Scientist: The target is a YlbF family regulator from Eubacteriales: MEIMEAAHELGNLIKKSEQYVNLKESEALALKDSEGVQLLNDLRILQSEYNKAIKEKLGNEAITSLKHLVEMKQEEIFEYRPTGLFVKAKNEFDAFMKEINDKIIEGITGEAPSCKSGGCSGCKSCGH

The starting nanobody is: EVQLVESGGGLVQAGGSLRLSCVASGITGGLRYLAWYRQPPGNERDWVATIGTRGTNYADSVKGRFTVSRDNAKNTLYLQMNSLEPEDTATYYCWDYIRKIWGQGTLVTVSS

In silico complex, binder last:
């Protein structure tokens, strides 16, 4: 099997995974909820303003105020059930993708990625 | 068309008070994330205060003297300014983070 064919087959398996299915289903439910859509859109806008403030080197007080707005909106999203379920599913999918990436690295190097990725500084076995 | 219009500026003696208003028109969904900025003559625009859905923050230079509030029934943002100092002289602007629009400004002059 050629490397690009193997990568495509991995994508097909990921698409069928519980983690991907849960992500897509929870996303669809959040996007059908008008309050959920507003919460998610507001977060994206506030994050953009925060990043812009850093890039344009606005004063520290303005940047800190925007950071607080972003953090408070993130809490609102987590507390509102349709968007909270989506955030949880997204986090689980991201963790799943990290596990997959770690397995790819293990195939390249021949050893567990957690020690190599710095999860156990100066440790060869990371307490396995 | 969405617009922000500030009012309530004027000339006041040091130690006095003013209340600024920022009225939003043509909006849907209410006022959620707004700020007051000010531009002293010949200087850059400085952040003054921010109000979100869950709280407020103030620049150190105005904390304890200025209060930001919102009346969503009137689509209006307020800035209550107490114990005014000559250094508070500026054109005051409101900013809507969500709609990314500025008001035209209202001039506040604090005389010593």
């Amino acid at each position: 099997m050629e490397i690009m064919e193997a990568a495509h087959e991995l994508g097909n398996l990921i698409k069928k995974s519980e983690q991907y299915v849960n992500l897509k289903e929870s996303e669809a439910l959040a996007l059908k909820d008008s309050e959920g859509v507003q919460l998610l859109n507001d977060l994206r806008i506030l994050q953009s303003e925060y990043n812009k403030a850093i890039k344009e080197k606005l004063g520290n007080e303005a940047i800190t105020s925007l950071k607080h707005l972003v953090e408070m909106k993130q809490e609102e999203i987590f507390e509102y059930r349709p968007t909270g379920l989506f955030v949880k599913a997204k986090n689980e999918f991201d963790a799943f993708m990290k596990e997959i990436n770690d397995k790819i690295i293990e195939g390249i190097t021949g050893e567990a990625p957690s020690c190599k990725s710095g999860g156990c500084s100066g440790c060869k076995s990371c307490g396995h | 068309e969405v617009q922000l219009v500030e009012s309530g500026g004027g000339l006041v003696q040091a130690g006095g008070s003013l209340r600024l208003s920022c009225v939003a028109s043509g909006i849907t969904g209410g006022l959620r994330y707004l700020a007051w900025y000010r531009q002293p003559p010949g200087n850059e625009r400085d952040w003054v205060a921010t109000i979100g859905t869950r709280g407020t923050n103030y620049a150190d230079s105005v904390k304890g003297r200025f209060t930001v509030s919102r009346d969503n029934a009137k689509n209006t943002l307020y800035l209550q300014m107490n114990s005014l100092e000559p250094e508070d002289t500026a054109t005051y602007y409101c900013w809507d983070y969500i709609r990314k629009i500025w008001g035209q400004g209202t001039l506040v002059t604090v005389s010593s």

All structures and binding outcomes here are predictions, untested by experiment.

Numbering each chain sequentially, what happens with the binder edits Ala59 to Leu and Tyr97 to Ser?

Colleague: Ala59 in CDR2 grazes target Glu61, while Tyr97 in CDR3 rests against target Glu49, Leu66 and Leu69. Computed binding goes down sharply, so the starting nanobody remains the current lead. No reliable binding mode emerges, perhaps because serine is too small to cover the leucines.

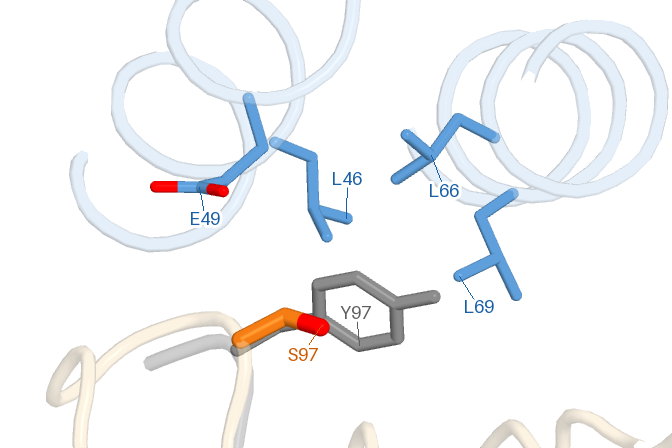
Tyr97 to Ser overlaid on the earlier pose, with the old side chain gray, the new one orange, and target Leu46, Glu49, Leu66 and Leu69 blue. Only one of the repeated predictions is pictured each time, with dashes for its possible hydrogen bonds; a bond that most other predictions lack is treated as absent in the text.

Scientist: What about Tyr97 to Phe with Lys100 to Val?

Colleague: Lys100, also in CDR3, forms a salt bridge with target Glu49, which Tyr97 touches too. This is a far poorer predicted binder than the current lead. Its placement is uncertain, and losing the charge, the hydroxyl or both could be responsible.

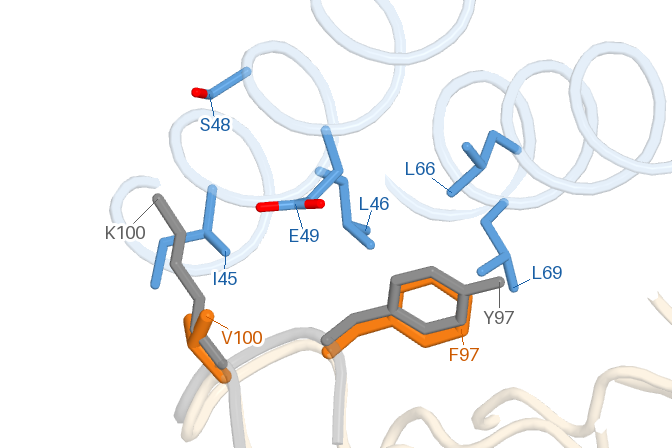
Tyr97 to Phe and Lys100 to Val near target Glu49, Leu66 and Leu69.

Scientist: And Arg54 to Tyr with Ala59 to Val?

Colleague: Arg54 in CDR2 lies against target Met72 and pairs with Glu76 and Glu79; Ala59 offers little contact. The design ranks far lower. It finds no dependable pose, plausibly because tyrosine cannot replace those salt bridges.

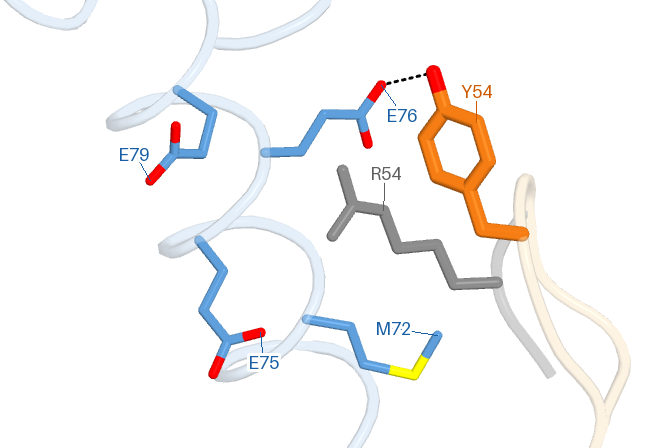
Arg54 to Tyr beside target Met72, Glu76 and Glu79.

Scientist: Suppose Arg54 to Tyr comes with Lys100 to Asp?

Colleague: Both original residues pair with target glutamates. Predicted affinity is much lower. The geometry is unresolved, but removing two positive charges and adding a negative one probably suits this acidic surface badly.

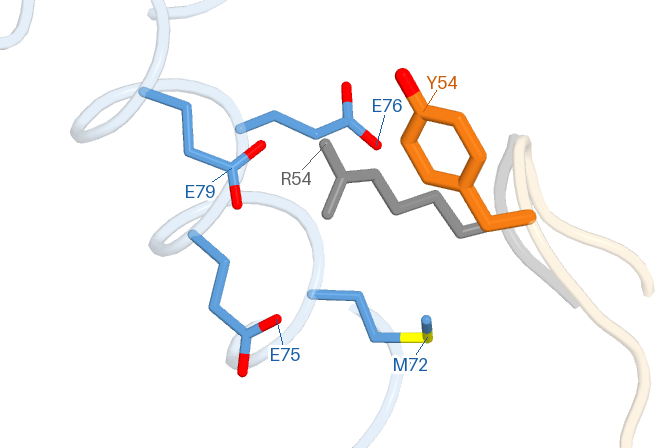
Arg54 to Tyr overlaid on the earlier pose, near target Met72, Glu76 and Glu79.

Scientist: How do Thr50 to Gln and Asn57 to Lys fare in CDR2?

Colleague: Thr50 hydrogen-bonds to target Ser65 and touches Leu69, while Asn57 brushes target Ser65 and His68. The pair is predicted to be strongly deleterious. The nanobody has no clear placement; longer side chains may crowd the helix.

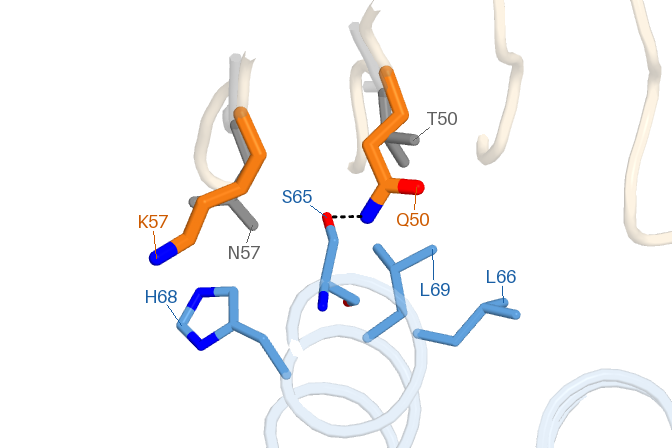
Thr50 to Gln and Asn57 to Lys near target Ser65, His68 and Leu69.

Scientist: What of Arg32 to Trp with Ile98 to Gly?

Colleague: Arg32 in CDR1 hydrogen-bonds to target Gln38 and forms a salt bridge with Asp42. Ile98 in CDR3 meets target Asp42 and Ile45. Computed binding goes down steeply. No convincing complex forms, possibly because a charge pair and a hydrophobic contact vanish together.

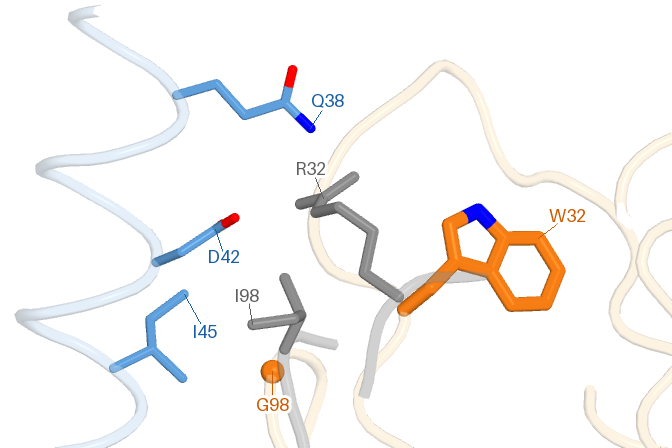
Arg32 to Trp and Ile98 to Gly near target Gln38, Asp42 and Ile45.

Scientist: And Arg54 to Lys with Asn57 to Leu?

Colleague: Arg54 bridges target Glu76 and Glu79, whereas Asn57 makes only glancing contact. This design ranks lower. Leu57 settles against target Ser65 and His68, but Lys54 merely touches Glu76, without the salt bridges or the Met72 contact. Charge alone may not replace arginine's reach and broad guanidinium group.

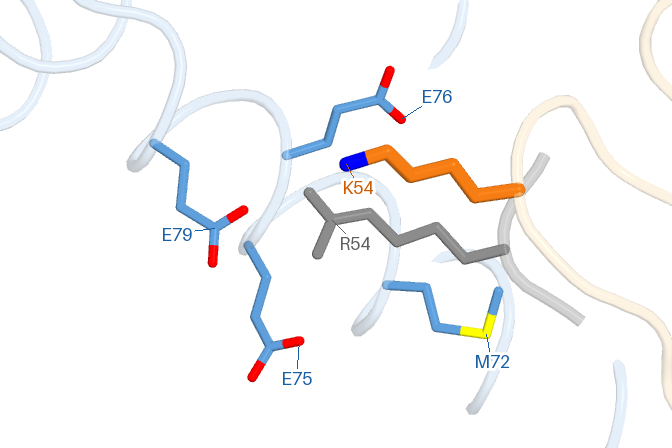
Arg54 to Lys beside target Met72, Glu76 and Glu79.

Scientist: What happens with Thr53 to Ala and Ile98 to Thr?

Colleague: Thr53 in CDR2 hydrogen-bonds to target Glu76, and Ile98 leans on target Asp42 and Ile45. Predicted affinity is far lower. The pose is unreliable; alanine's missing hydroxyl and threonine's smaller nonpolar surface could both contribute.

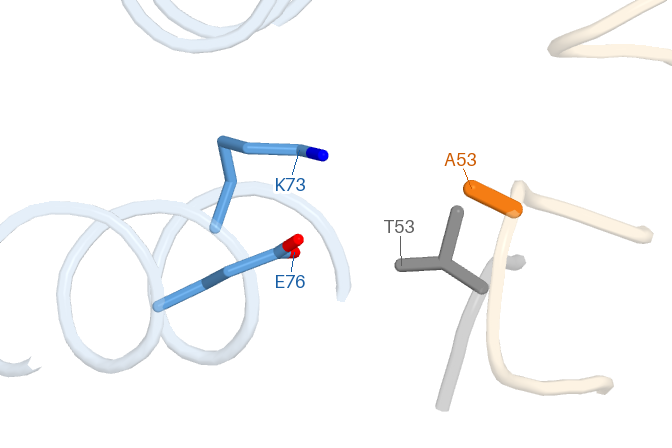
Thr53 to Ala beside target Lys73 and Glu76.

Scientist: How about Ala59 to Thr with Tyr97 to Glu?

Colleague: Ala59 skims target Glu61, and Tyr97 spans target Glu49, Leu66 and Leu69. The result is a much poorer predicted binder. It has no settled position, and a carboxylate would probably be unwelcome between leucines and another acid.

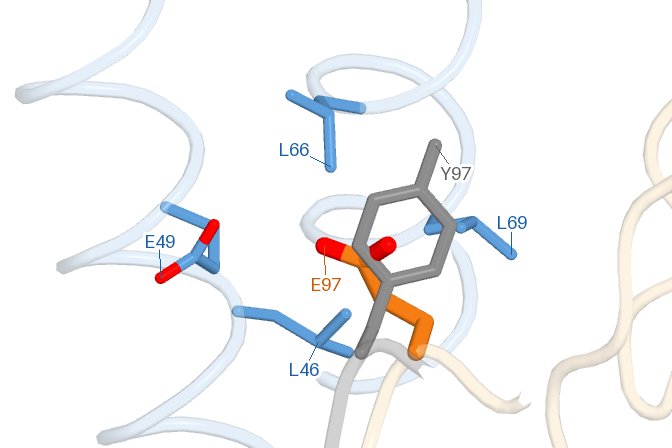
Tyr97 to Glu among target Leu46, Glu49, Leu66 and Leu69.

Scientist: And Arg32 to Ile with Thr50 to Arg?

Colleague: Arg32 engages target Gln38 and Asp42, while Thr50 bonds to target Ser65. These edits are predicted to be highly deleterious. No trustworthy contacts emerge, but isoleucine cannot make arginine's polar interactions, and arginine may be too large for position 50.

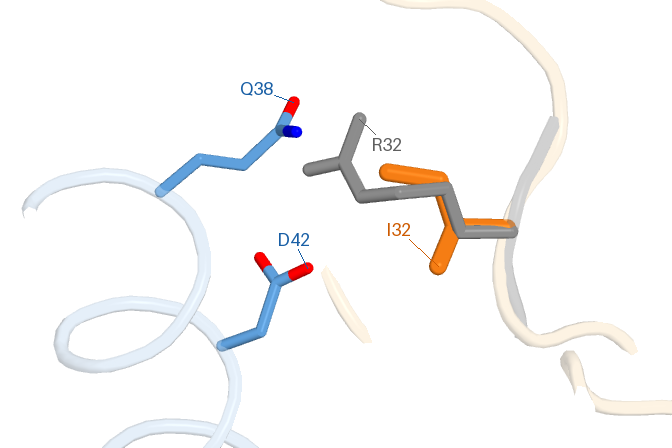
Arg32 to Ile overlaid on the earlier pose, near target Gln38 and Asp42.

Scientist: What if Asn57 to Leu accompanies Tyr97 to Phe?

Colleague: Asn57 just reaches target Ser65 and His68; Tyr97 contacts target Glu49 and two leucines. Computed binding goes down. Leu57 makes fuller contact, and Phe97 keeps Leu66 and Leu69 but loses Glu49. The hydroxyl may matter, although both designs containing Leu57 rank lower, so either edit could be responsible.

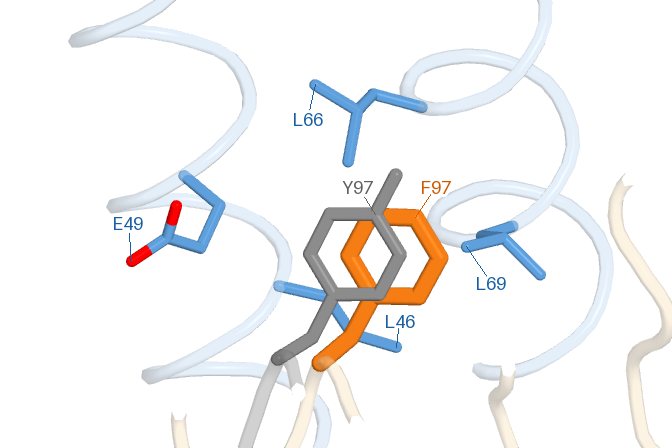
Tyr97 to Phe among target Leu46, Glu49, Leu66 and Leu69.

Scientist: What about Thr50 to Phe with Ile98 to Gln?

Colleague: Thr50 sits against target Ser65 and Leu69, and Ile98 against target Asp42 and Ile45. The design ranks much lower. It cannot be placed with confidence, like the other designs that enlarge position 50. That suggests limited room, though each carries a second edit.

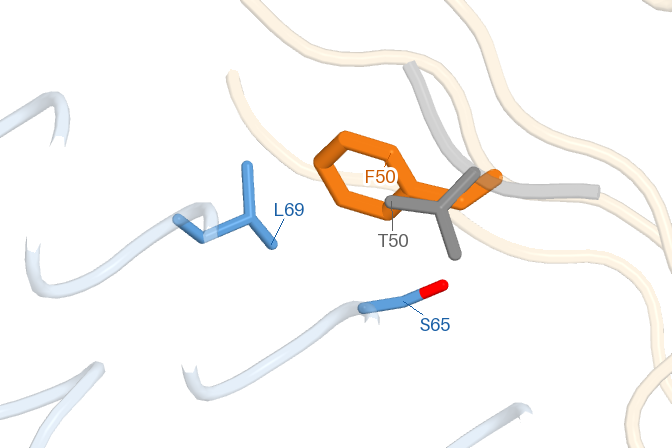
Thr50 to Phe beside target Ser65 and Leu69.

Scientist: And Thr53 to Val with Asn57 to Lys?

Colleague: Thr53 bonds to target Glu76, and Asn57 lies near target Ser65 and His68. Predicted affinity is much lower. The arrangement is uncertain. Valine keeps threonine's shape without its hydroxyl, so the lost bond may count, but so may Lys57.

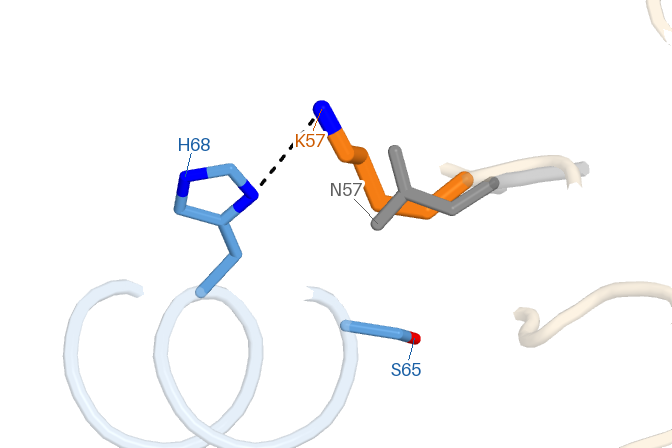
Asn57 to Lys beside target Ser65 and His68.

Scientist: How do Tyr33 to Leu and Leu34 to Gly fare in CDR1?

Colleague: Tyr33 contacts target Asp42, Leu46, Leu69 and Lys73, hydrogen-bonding to the lysine. Leu34 has no consistent target contact. This is a better predicted binder and becomes the current lead. Leu33 touches only Asp42 and Leu46, while binder Asn57 now meets target Ser65 and hydrogen-bonds to His68. Binder Arg54 loses its Glu76 salt bridge, and Tyr97 its Leu69 contact. Smaller residues may let the nanobody reseat itself, but the contacts do not clearly explain the gain.

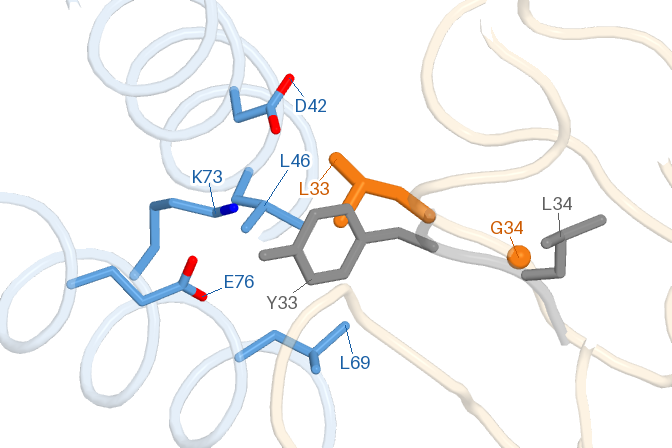
Tyr33 to Leu and Leu34 to Gly, with target Asp42, Leu46, Leu69 and Lys73.

Scientist: From there, what about Leu33 to Asp with Gly34 to Val?

Colleague: Leu33 rests on target Asp42 and Leu46, and Gly34 makes no lasting contact. Computed binding goes up, making this the current lead. Asp33 forms a salt bridge with target Lys73 and touches Leu46 and Leu69, while Val34 stays off the interface. Binder Tyr97 trades target Glu49 for Leu46 and Leu69, Ile98 gains contact with target Asp42, and Asn57 leaves target Ser65. The new bridge may outweigh repulsion from nearby Asp42, though Val34 could also help by steadying the loop.

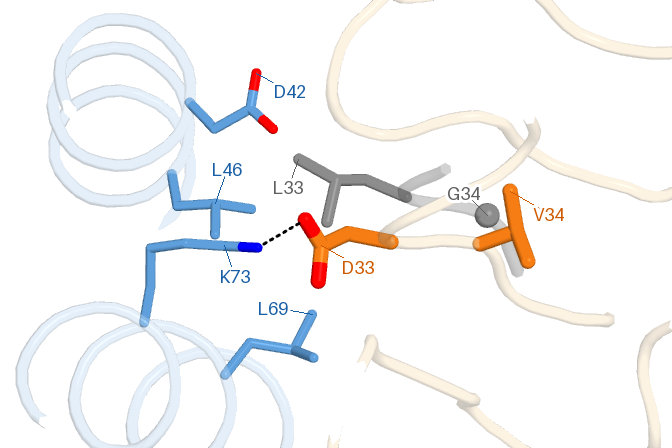
Leu33 to Asp and Gly34 to Val, with target Asp42, Leu46, Leu69 and Lys73.

Scientist: And Thr53 to Tyr with Ile98 to Tyr?

Colleague: In the current lead, Thr53 hydrogen-bonds to target Lys73 and Glu76, and Ile98 covers target Asp42, Ile45 and Leu46. The pair is predicted to be strongly deleterious. Tyr98 keeps those partners, but Tyr53 only touches Glu76, losing both bonds. Binder Asp33, Arg54 and Lys100 also lose packing against target Leu46, Glu76 and Glu49, respectively, suggesting that the bulky rings disturb the fit.

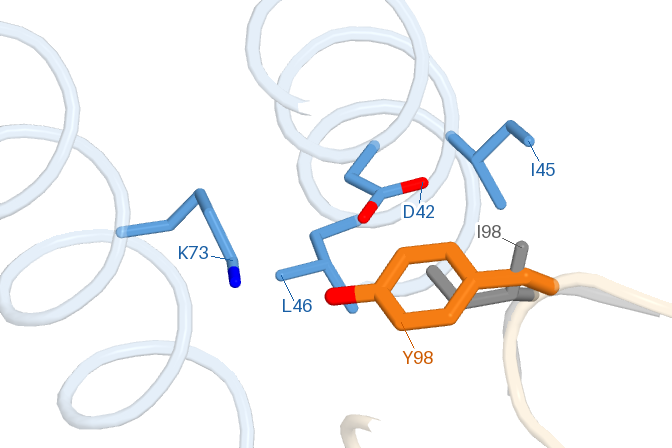
Ile98 to Tyr near target Asp42, Ile45 and Leu46.

Scientist: What happens with Gly29 to Ser and Thr53 to Ser?

Colleague: Gly29 in CDR1 grazes target Gln38, while Thr53 bonds to target Lys73 and Glu76. The edits are predicted to be about neutral, so the current lead stays. Ser29 remains peripheral, and Ser53 keeps the Glu76 bond but not the Lys73 one. A small hydroxyl side chain reaching Glu76 may be enough.

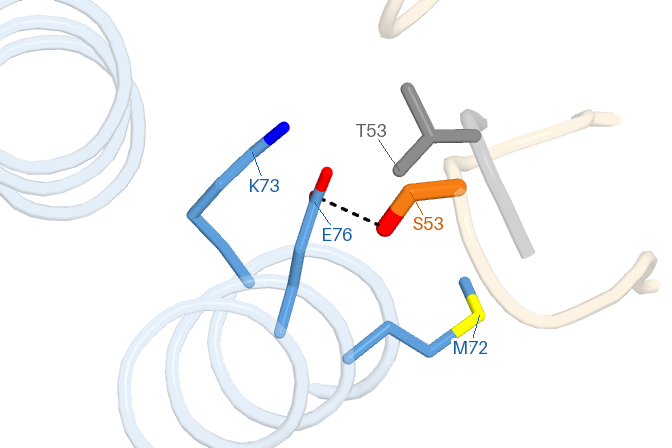
Thr53 to Ser near target Met72, Lys73 and Glu76.

Scientist: Which design ranks highest overall?

Colleague: The one carrying Tyr33 to Asp and Leu34 to Val, a far better predicted binder than the start, with a confidently modelled interface: EVQLVESGGGLVQAGGSLRLSCVASGITGGLRDVAWYRQPPGNERDWVATIGTRGTNYADSVKGRFTVSRDNAKNTLYLQMNSLEPEDTATYYCWDYIRKIWGQGTLVTVSS

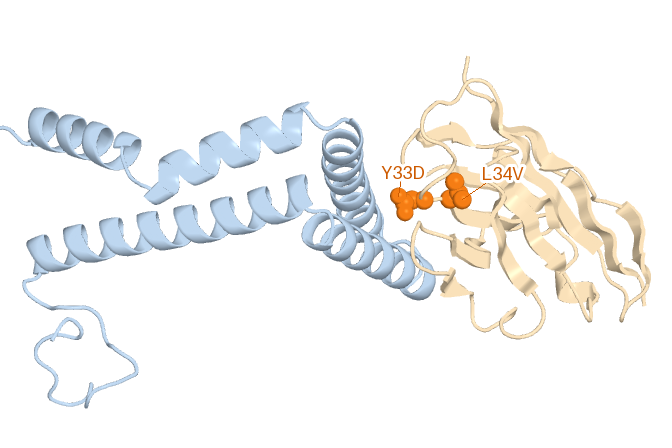
The final complex, with the target pale blue, the binder pale orange and side chains that differ from the start as orange spheres.

Scientist: So what does this target want from a binder?

Colleague: The predictions favor complementary charges around a hydrophobic patch on its helices. Binder Arg32, Arg54 and Lys100 pair with target Asp42, Glu79 and Glu49, respectively, and binder Asp33, accompanied by Val34, pairs with target Lys73. Between them, binder Tyr97 and Ile98 cover target Ile45, Leu46, Leu66 and Leu69, while framework Trp47 lies against target Glu61, Ala62 and Ser65.

They also favor compact hydrogen-bonding residues in CDR2: Thr50 for target Ser65, Thr or Ser at 53 for target Glu76, and Asn57 for target His68. Because the edits come in pairs, individual preferences remain inferences. Still, the predictions argue against bulk at binder positions 50 and 53, small or polar replacements for Tyr97 and Ile98, and giving up the salt bridges to the target's acidic residues.